Fitting a minibinder to a fungal peptidylprolyl isomerase

A tryptophan sits among phenylalanines and tyrosines at this site, making an aromatic patch ringed by glycine-rich loops. It belongs to our target, a peptidylprolyl isomerase from the leotiomyceta fungi, and facing it is a 64-residue minibinder. All structures and outcomes here are computed predictions, and none comes from an assay.

Target: MSLRALTRNLHHTLTLTPRITTTTTLHPINRFFTTTSSNMGVQKTVLVEGSGPSPQKGDTVTMLYTGWLKEAGKKDGKGKQFDTTEKPGRGPFKTPIGVGRVIQGWDEGVVQMKLGEKARLDISSDFAYGSQDVGGGLIPANSELIFEVELKKIN

Starting binder: EEFDFSLKGTYGSLAFKWPAEKEELEEMLKYFKKVLKIGTKEQKEFAKERIEMIEKMLEKKKKQ

This is the structural model for those sequences.
Amino acid sequence: MSLRALTRNLHHTLTLTPRITTTTTLHPINRFFTTTSSNMGVQKTVLVEGSGPSPQKGDTVTMLYTGWLKEAGKKDGKGKQFDTTEKPGRGPFKTPIGVGRVIQGWDEGVVQMKLGEKARLDISSDFAYGSQDVGGGLIPANSELIFEVELKKIN
Amino acid sequence: EEFDFSLKGTYGSLAFKWPAEKEELEEMLKYFKKVLKIGTKEQKEFAKERIEMIEKMLEKKKKQ
Repeated sequence: MSLRALTRNLHHTLTLTPRITTTTTLHPINRFFTTTSSNMGVQKTVLVEGSGPSPQKGDTVTMLYTGWLKEAGKKDGKGKQFDTTEKPGRGPFKTPIGVGRVIQGWDEGVVQMKLGEKARLDISSDFAYGSQDVGGGLIPANSELIFEVELKKIN
Repeated sequence: EEFDFSLKGTYGSLAFKWPAEKEELEEMLKYFKKVLKIGTKEQKEFAKERIEMIEKMLEKKKKQ
């Protein structure tokens, strides 16, 4: 799925922007639905509902996460796992959110979460690392990413 | 002690905007090399992964 056409042209809503991702009806049991946020570089899908507040820009969030390269044809689109907080020797990830310290898909996706929520973030390459190769090929240039995240604490 | 292990789950995260500048990469490298000296076994394993990544990125910058 290419976001390049969207970022190239700031078109009026009638022609290009709100309906770029389609629902697939060809799979007899599996349904994918798309929120409008996936057409803006990040799509958040709730996995476990939270019940608390959402973070505001500038809040420090404490997160658990696992990240994969997005790869068509893999189960749930999850290719190679490149990072996780769920290993011994790691711990929760703390960061200011909404202020450009993290990749853009996190800044825009995590502020939509409620405290206690677990979610999946589908992140386009330009909302991730773009054309930058990170870690000597661990995250190749132009990679789309999947994160599963949990919002553990705000401030 | 200057070394703050409270950053261990945060530093090196691939949710961050990963640094592109040589100086920041070298500072990260120093952090993880210190983890190799004084960290737990599991922290050292993670540090080895991050060191390899950082060294590859620094090597590419020398060739450019």

That tryptophan is the target's W106. The binder approaches with a loop, S13 to W18, placing A15 against the target's F93 and W106 and making backbone hydrogen bonds to D83, R101, I103 and Y129. The binder's third helix lies along the target loops around R90 and G135. Below, residues numbered up to 64 are the binder's and higher ones are the target's. At each step, a script makes a few swaps in the running best.

With A15G and K56Q, the binder is predicted to hold the target less firmly. Glycine removes the methyl group that meets F93 and W106 and makes the loop more flexible, while glutamine replaces a lysine resting on G136. The variant has no reliable placement, so lost packing is only a plausible explanation. The starting design stays.

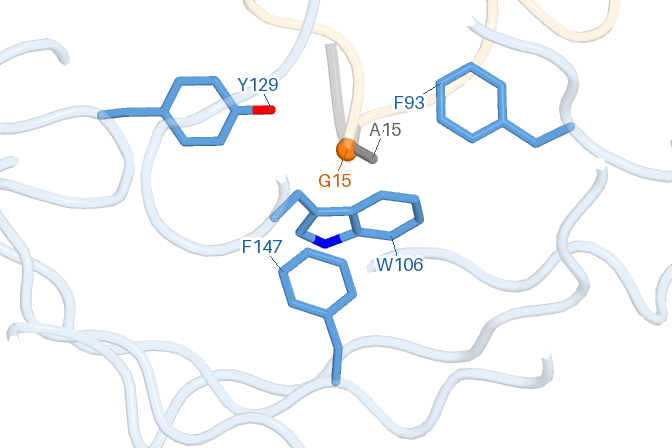
A15G near the target's F93, W106 and F147, with the old side chain gray, the new one orange and target residues blue. Only one of the repeated predictions is pictured each time, with dashes for its possible hydrogen bonds; the discussion ignores those that don't recur across predictions.

With K17H and M57W applied, binding is presumably reduced. K17 lies along G100 and V102 while its backbone bonds to R101, and M57, in the third helix, touches G135. Both flexible chains become rigid rings, which may fit these surfaces less easily, but the complex is too uncertain to tell.

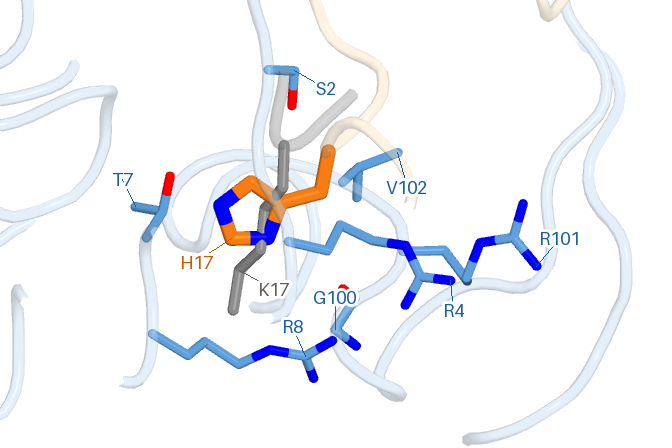
K17H with the target's G100, R101 and V102.

Next come T10L and E49Q, and predicted affinity worsens. In the first helix, leucine touches F93 just as threonine does, and position 49 gives up only a glancing contact with K87. The larger changes are in the loop: A15 gains F147, but F16 loses F93 and V102, and K17 loses G100. That loosening may be the cost.

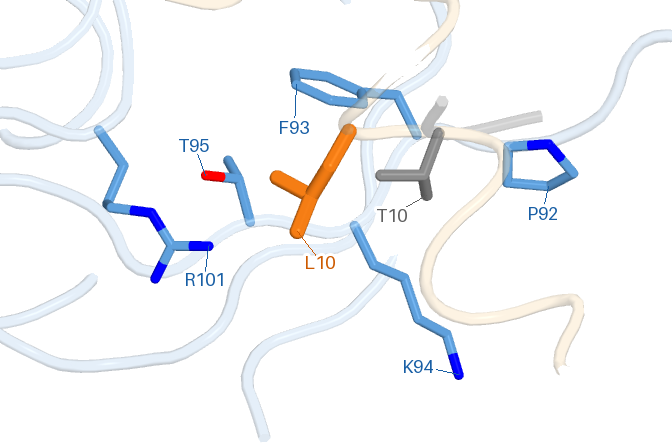
T10L with the target's P92, F93 and K94.

When G9L, A15Y and M57Y are introduced into the running best, predicted binding declines sharply. All three add bulk, at a glycine skimming R90, P92 and F93, at the alanine facing W106, and at the methionine beside G135. Tyrosine may overfill alanine's space, though without a trustworthy pose no single swap can be blamed.

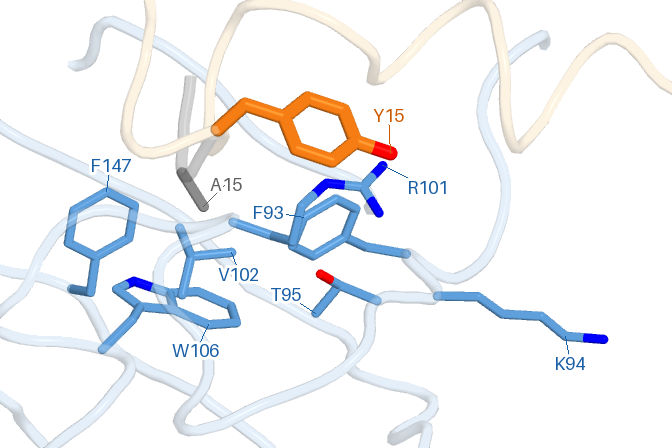
A15Y, laid onto the earlier design's pose, with the target's F93, W106 and F147.

Taken together, F46L and M57I appear to disfavor binding strongly in the model. F46, in the third helix, rests against R90, and an aromatic face suits arginine's flat, charged end in a way leucine cannot copy. Isoleucine puts a stiffer, branched chain at the position next to G135. Either could matter, and the new contacts are unresolved.

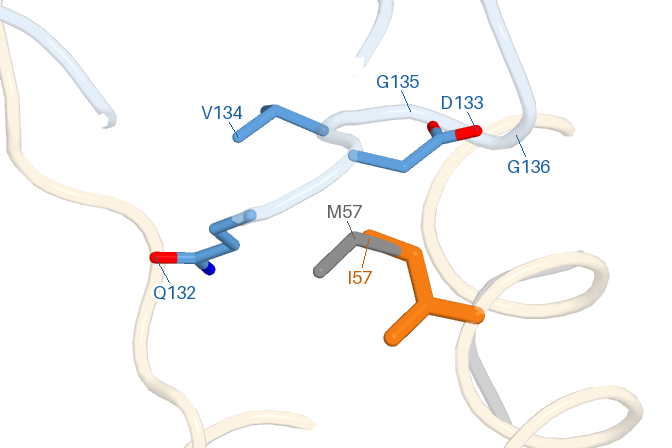
M57I, laid onto the earlier design's pose, with the target's V134, G135 and G136.

A15L, F16L and M53L leave the predicted hold on the target looser. The leucines enlarge the residue facing W106, remove the ring touching F93 and V102, and reshape the third helix's contact with G135 and L138. No dependable pose emerges. All three positions stay hydrophobic, which suggests that shape matters too.

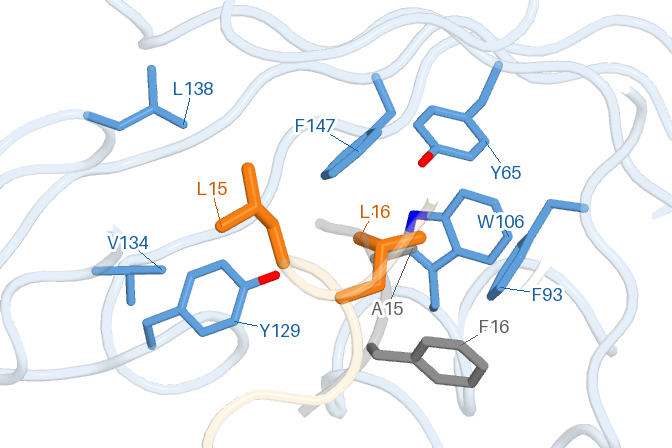
F16L and A15L with the target's F93, W106 and Y129.

With A15E, F16Y and K60A, the modelled binder holds the target far less firmly. Glutamate brings a charge to the aromatic patch, tyrosine adds a hydroxyl to the ring beside F93 and V102, and alanine removes a salt bridge to D133. Burying an unpaired charge is usually expensive, but this variant cannot be placed well enough to confirm that cause.

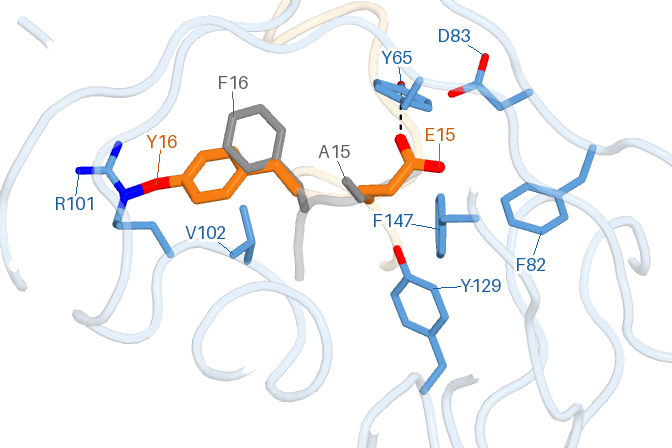
A15E and F16Y with the target's Y65, V102, Y129 and F147.

With G9N and K56W applied, binding is presumably enhanced. Where glycine only skims the target, N9 nestles against R90 and G91, hydrogen bonding to R90 and to the G91 backbone. A small amide is well suited to such exposed polar groups. W56 spreads across D133, G135 and G136, where lysine reaches only G136. Meanwhile A15 trades F93 for F147, F16 loses V102 and K17 loses G100. Either swap could supply the gain, and both enter the running best.

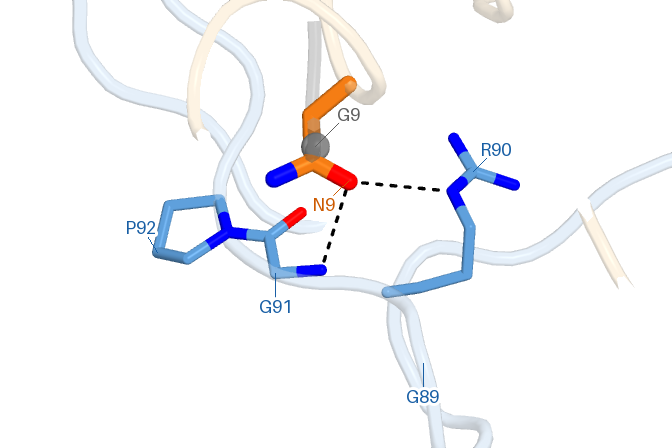
G9N with the target's G89, R90, G91 and P92.

The next step makes K8S and F16P, and predicted affinity worsens. Serine gives up a faint touch on G89 and R90 from the first helix. P16 reaches F93 but lacks phenylalanine's contact with R101 and its backbone bond to Y129, a bond that A15 now makes. S13 gains contacts with Y65 and R90, while T10 loses F93 and K94, and A15 loses F147. Proline's constrained backbone may be reseating the loop.

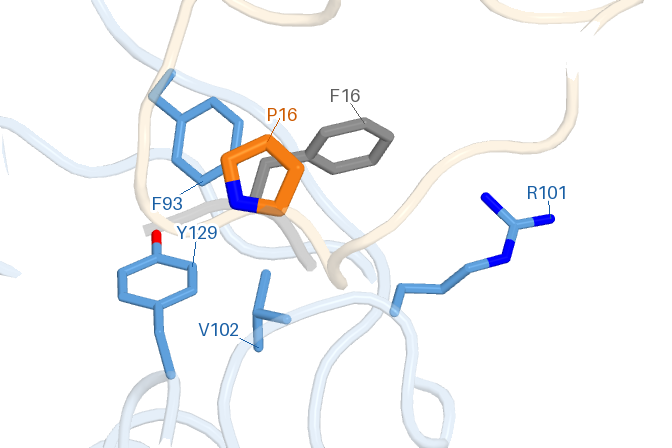
F16P with the target's F93, R101, V102 and Y129.

When L7Q, A20P and W56K are introduced, predicted binding improves. Positions 7 and 20 have no lasting target contact before or after, and the restored lysine only grazes G136. W18 gains contact with Y129, while M53 loses L138. The contacts do not really explain the result, although P20 might stiffen the chain just past the loop. Tryptophan's broad contact at 56 is evidently dispensable here. All three swaps carry forward, along with N9.

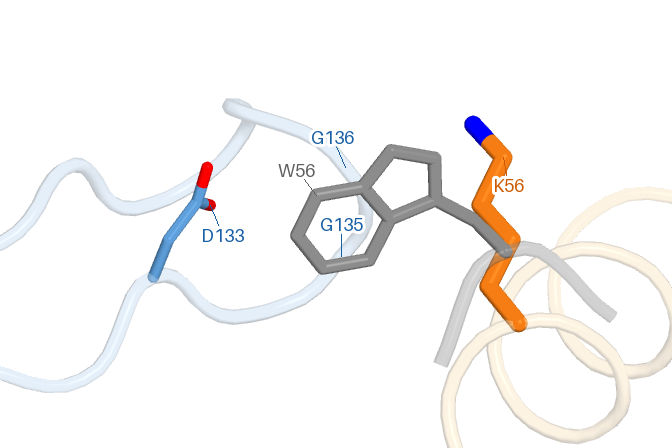
W56K with the target's D133, G135 and G136.

As a pair, S13F and E42K appear to disfavor binding heavily in the prediction. S13 hydrogen bonds to Y65 and sits against F93, and phenylalanine is both much larger and unable to make that side-chain bond. E42K reverses a charge beside P88, on a target loop that already carries K87 and R90. Crowding and repulsion are both possible, but the pose is unreliable.

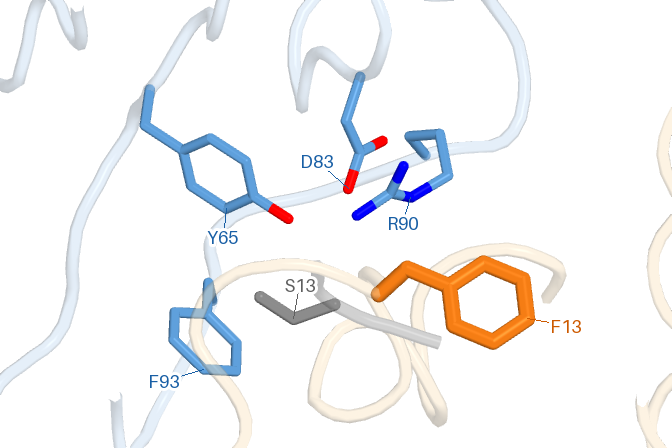
S13F with the target's Y65, D83, R90 and F93.

K8S, T10I and F16P leave the predicted hold much looser. In the running best, K8 bonds to the G89 backbone, and T10 touches F93 and bonds to the K94 backbone. Neither replacement stays in contact. P16 abandons R101 and Y129 to sit against Y65, F93 and W106 and bond to I103, much as A15 does at the start. A15 moves to F82, and L14 loses F82 and D83. The loop seems to slip by one residue, perhaps because proline favors the aromatic patch, displacing its neighbors.

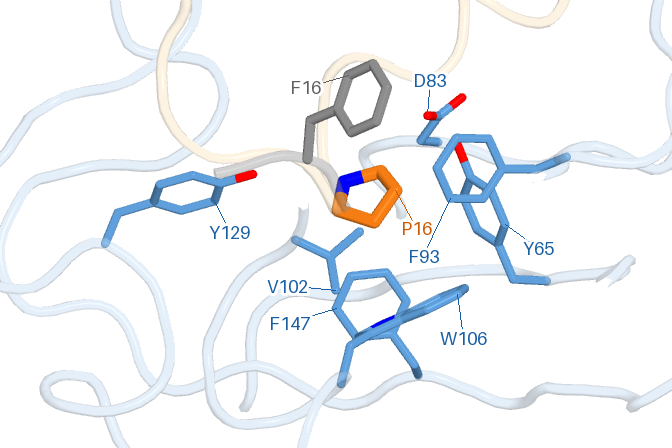
F16P with the target's Y65, F93, W106 and Y129.

With W18R and M53L, the binder is expected to hold the target far less firmly. W18 covers Y129 and V134 and makes a backbone bond to Q132, whereas arginine keeps no stable contact. L53 retains G135 and adds L138, so losing the broad ring looks the likelier cause. Farther off, N9 rearranges its bonds around R90 and P92, and T10 loses F93.

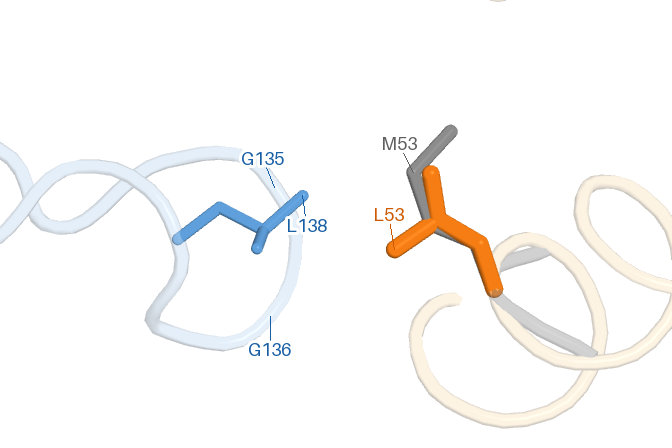
M53L, with the old binder laid onto the new pose, beside the target's G135, G136 and L138.

With W18H and M53S applied, binding is presumably much reduced. Histidine offers Y129 and V134 a smaller, more polar ring, and serine shortens the side chain that reaches G135. The model finds no convincing placement. Both replacements of W18 are consistent with a need for a large nonpolar surface, though each comes with a change at 53.

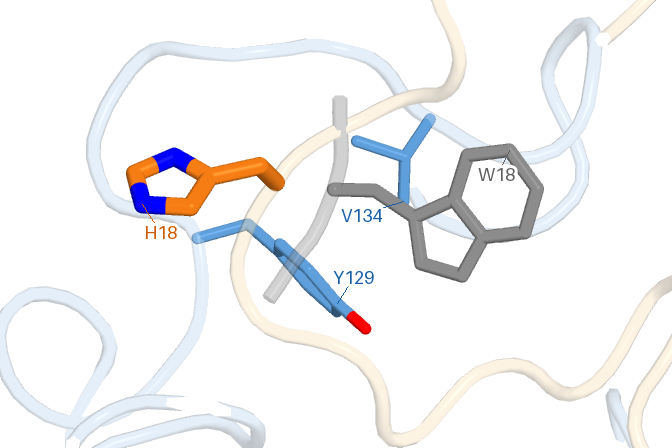
W18H with the target's Y129 and V134.

Then come L14G and E42Q, and predicted affinity worsens greatly. L14 fits against F82, D83 and L138, with backbone bonds to D83 and Y129. Glycine removes that hydrophobic anchor and frees the backbone, which seems more disruptive than neutralizing the glutamate beside P88. That remains an inference, since the new arrangement is unclear.

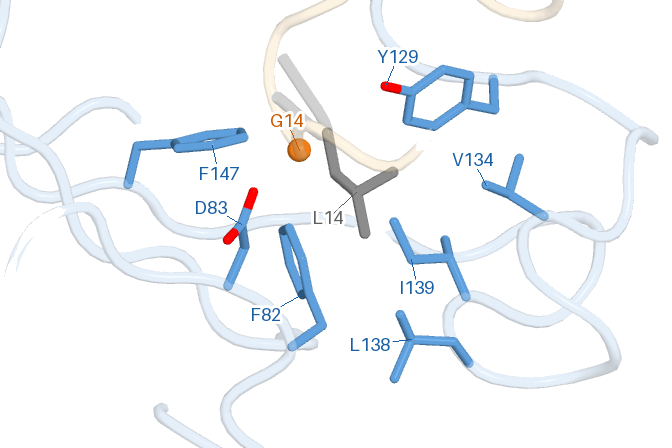
L14G with the target's F82, D83, Y129 and L138.

When K8S and M57E are introduced into the running best, predicted binding improves. S8 gives up lysine's contact with G89, and E57 loses methionine's faint touch on V134 and G135. T10 also lets go of F93 and K94, but F16 regains V102 and K17 regains G100. Releasing the edges may let the loop settle, and glutamate suits an exposed helix position. Both swaps carry forward. The earlier setbacks with K8S may therefore owe more to its companions, which include F16P both times.

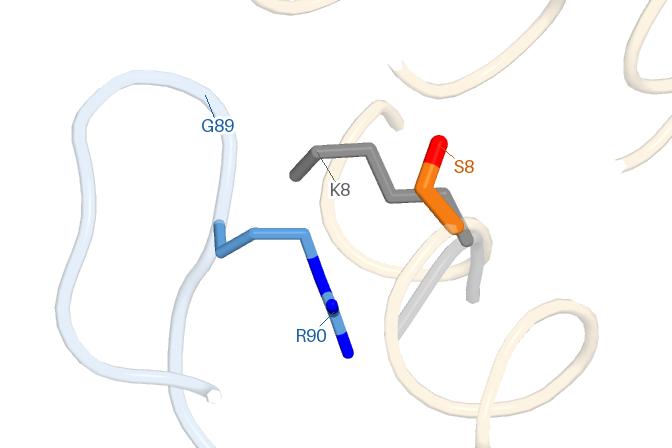
K8S with the target's G89 and R90.

In combination, S13R and K60H appear to disfavor binding strongly in the model. R13 still touches F93, but exchanges serine's hydrogen bond to Y65 for one to the G91 backbone, and N9 loses its bond to R90. Position 60 is clear of the target before and after. The long, positive side chain at 13 is thus the likelier cause, possibly by disturbing the polar network around R90.

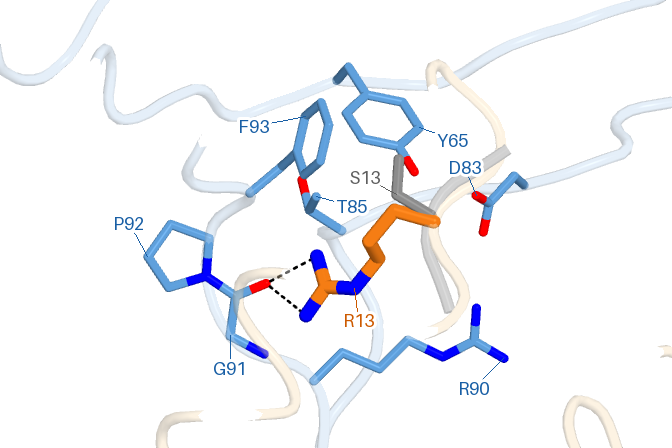
S13R with the target's Y65, R90, G91 and F93.

The overall best is the design from the K8S and M57E step, predicted to bind far better than the start and with a confidently modelled interface. It carries L7Q, K8S, G9N, A20P and M57E, with K56 restored.

Final binder: EEFDFSQSNTYGSLAFKWPPEKEELEEMLKYFKKVLKIGTKEQKEFAKERIEMIEKELEKKKKQ

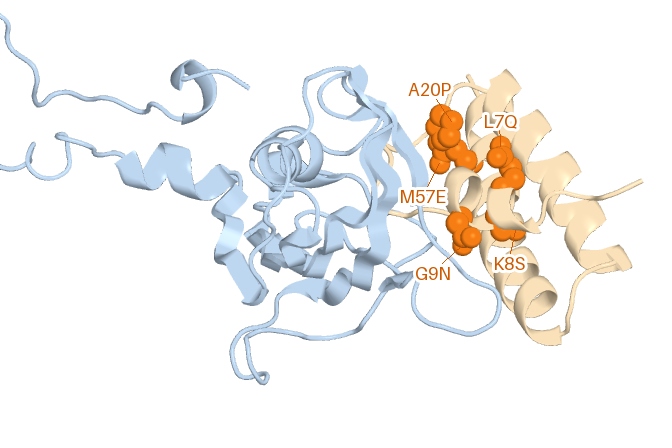
The whole final complex, with the target pale blue, the binder pale orange and side chains that differ from the start as orange spheres.

What the predictions favor against this target is a loop held in register by backbone bonds to D83, R101, I103 and Y129. Along it, they favor a small hydrogen-bonding residue at 13 for Y65, leucine at 14 against F82, and alanine at 15 facing F93, W106 and F147. Phenylalanine at 16 and lysine at 17 lie along the stretch around V102, and tryptophan at 18 covers Y129 and V134.

Around the loop, the favored design has a small amide at 9 for R90 and G91, an aromatic ring at 46 against R90, and methionine at 53 on G135. Salt bridges run from E24 to R101 and from R50 to D83. Positions 7, 8 and 57 can be polar and need no target contact.

The predictions argue against bulk at 13, glycine at 14 or 15, bulk or charge at 15, proline at 16, and smaller or charged replacements at 18. Every step changes several residues, so these are patterns across combinations, with no swap tested alone.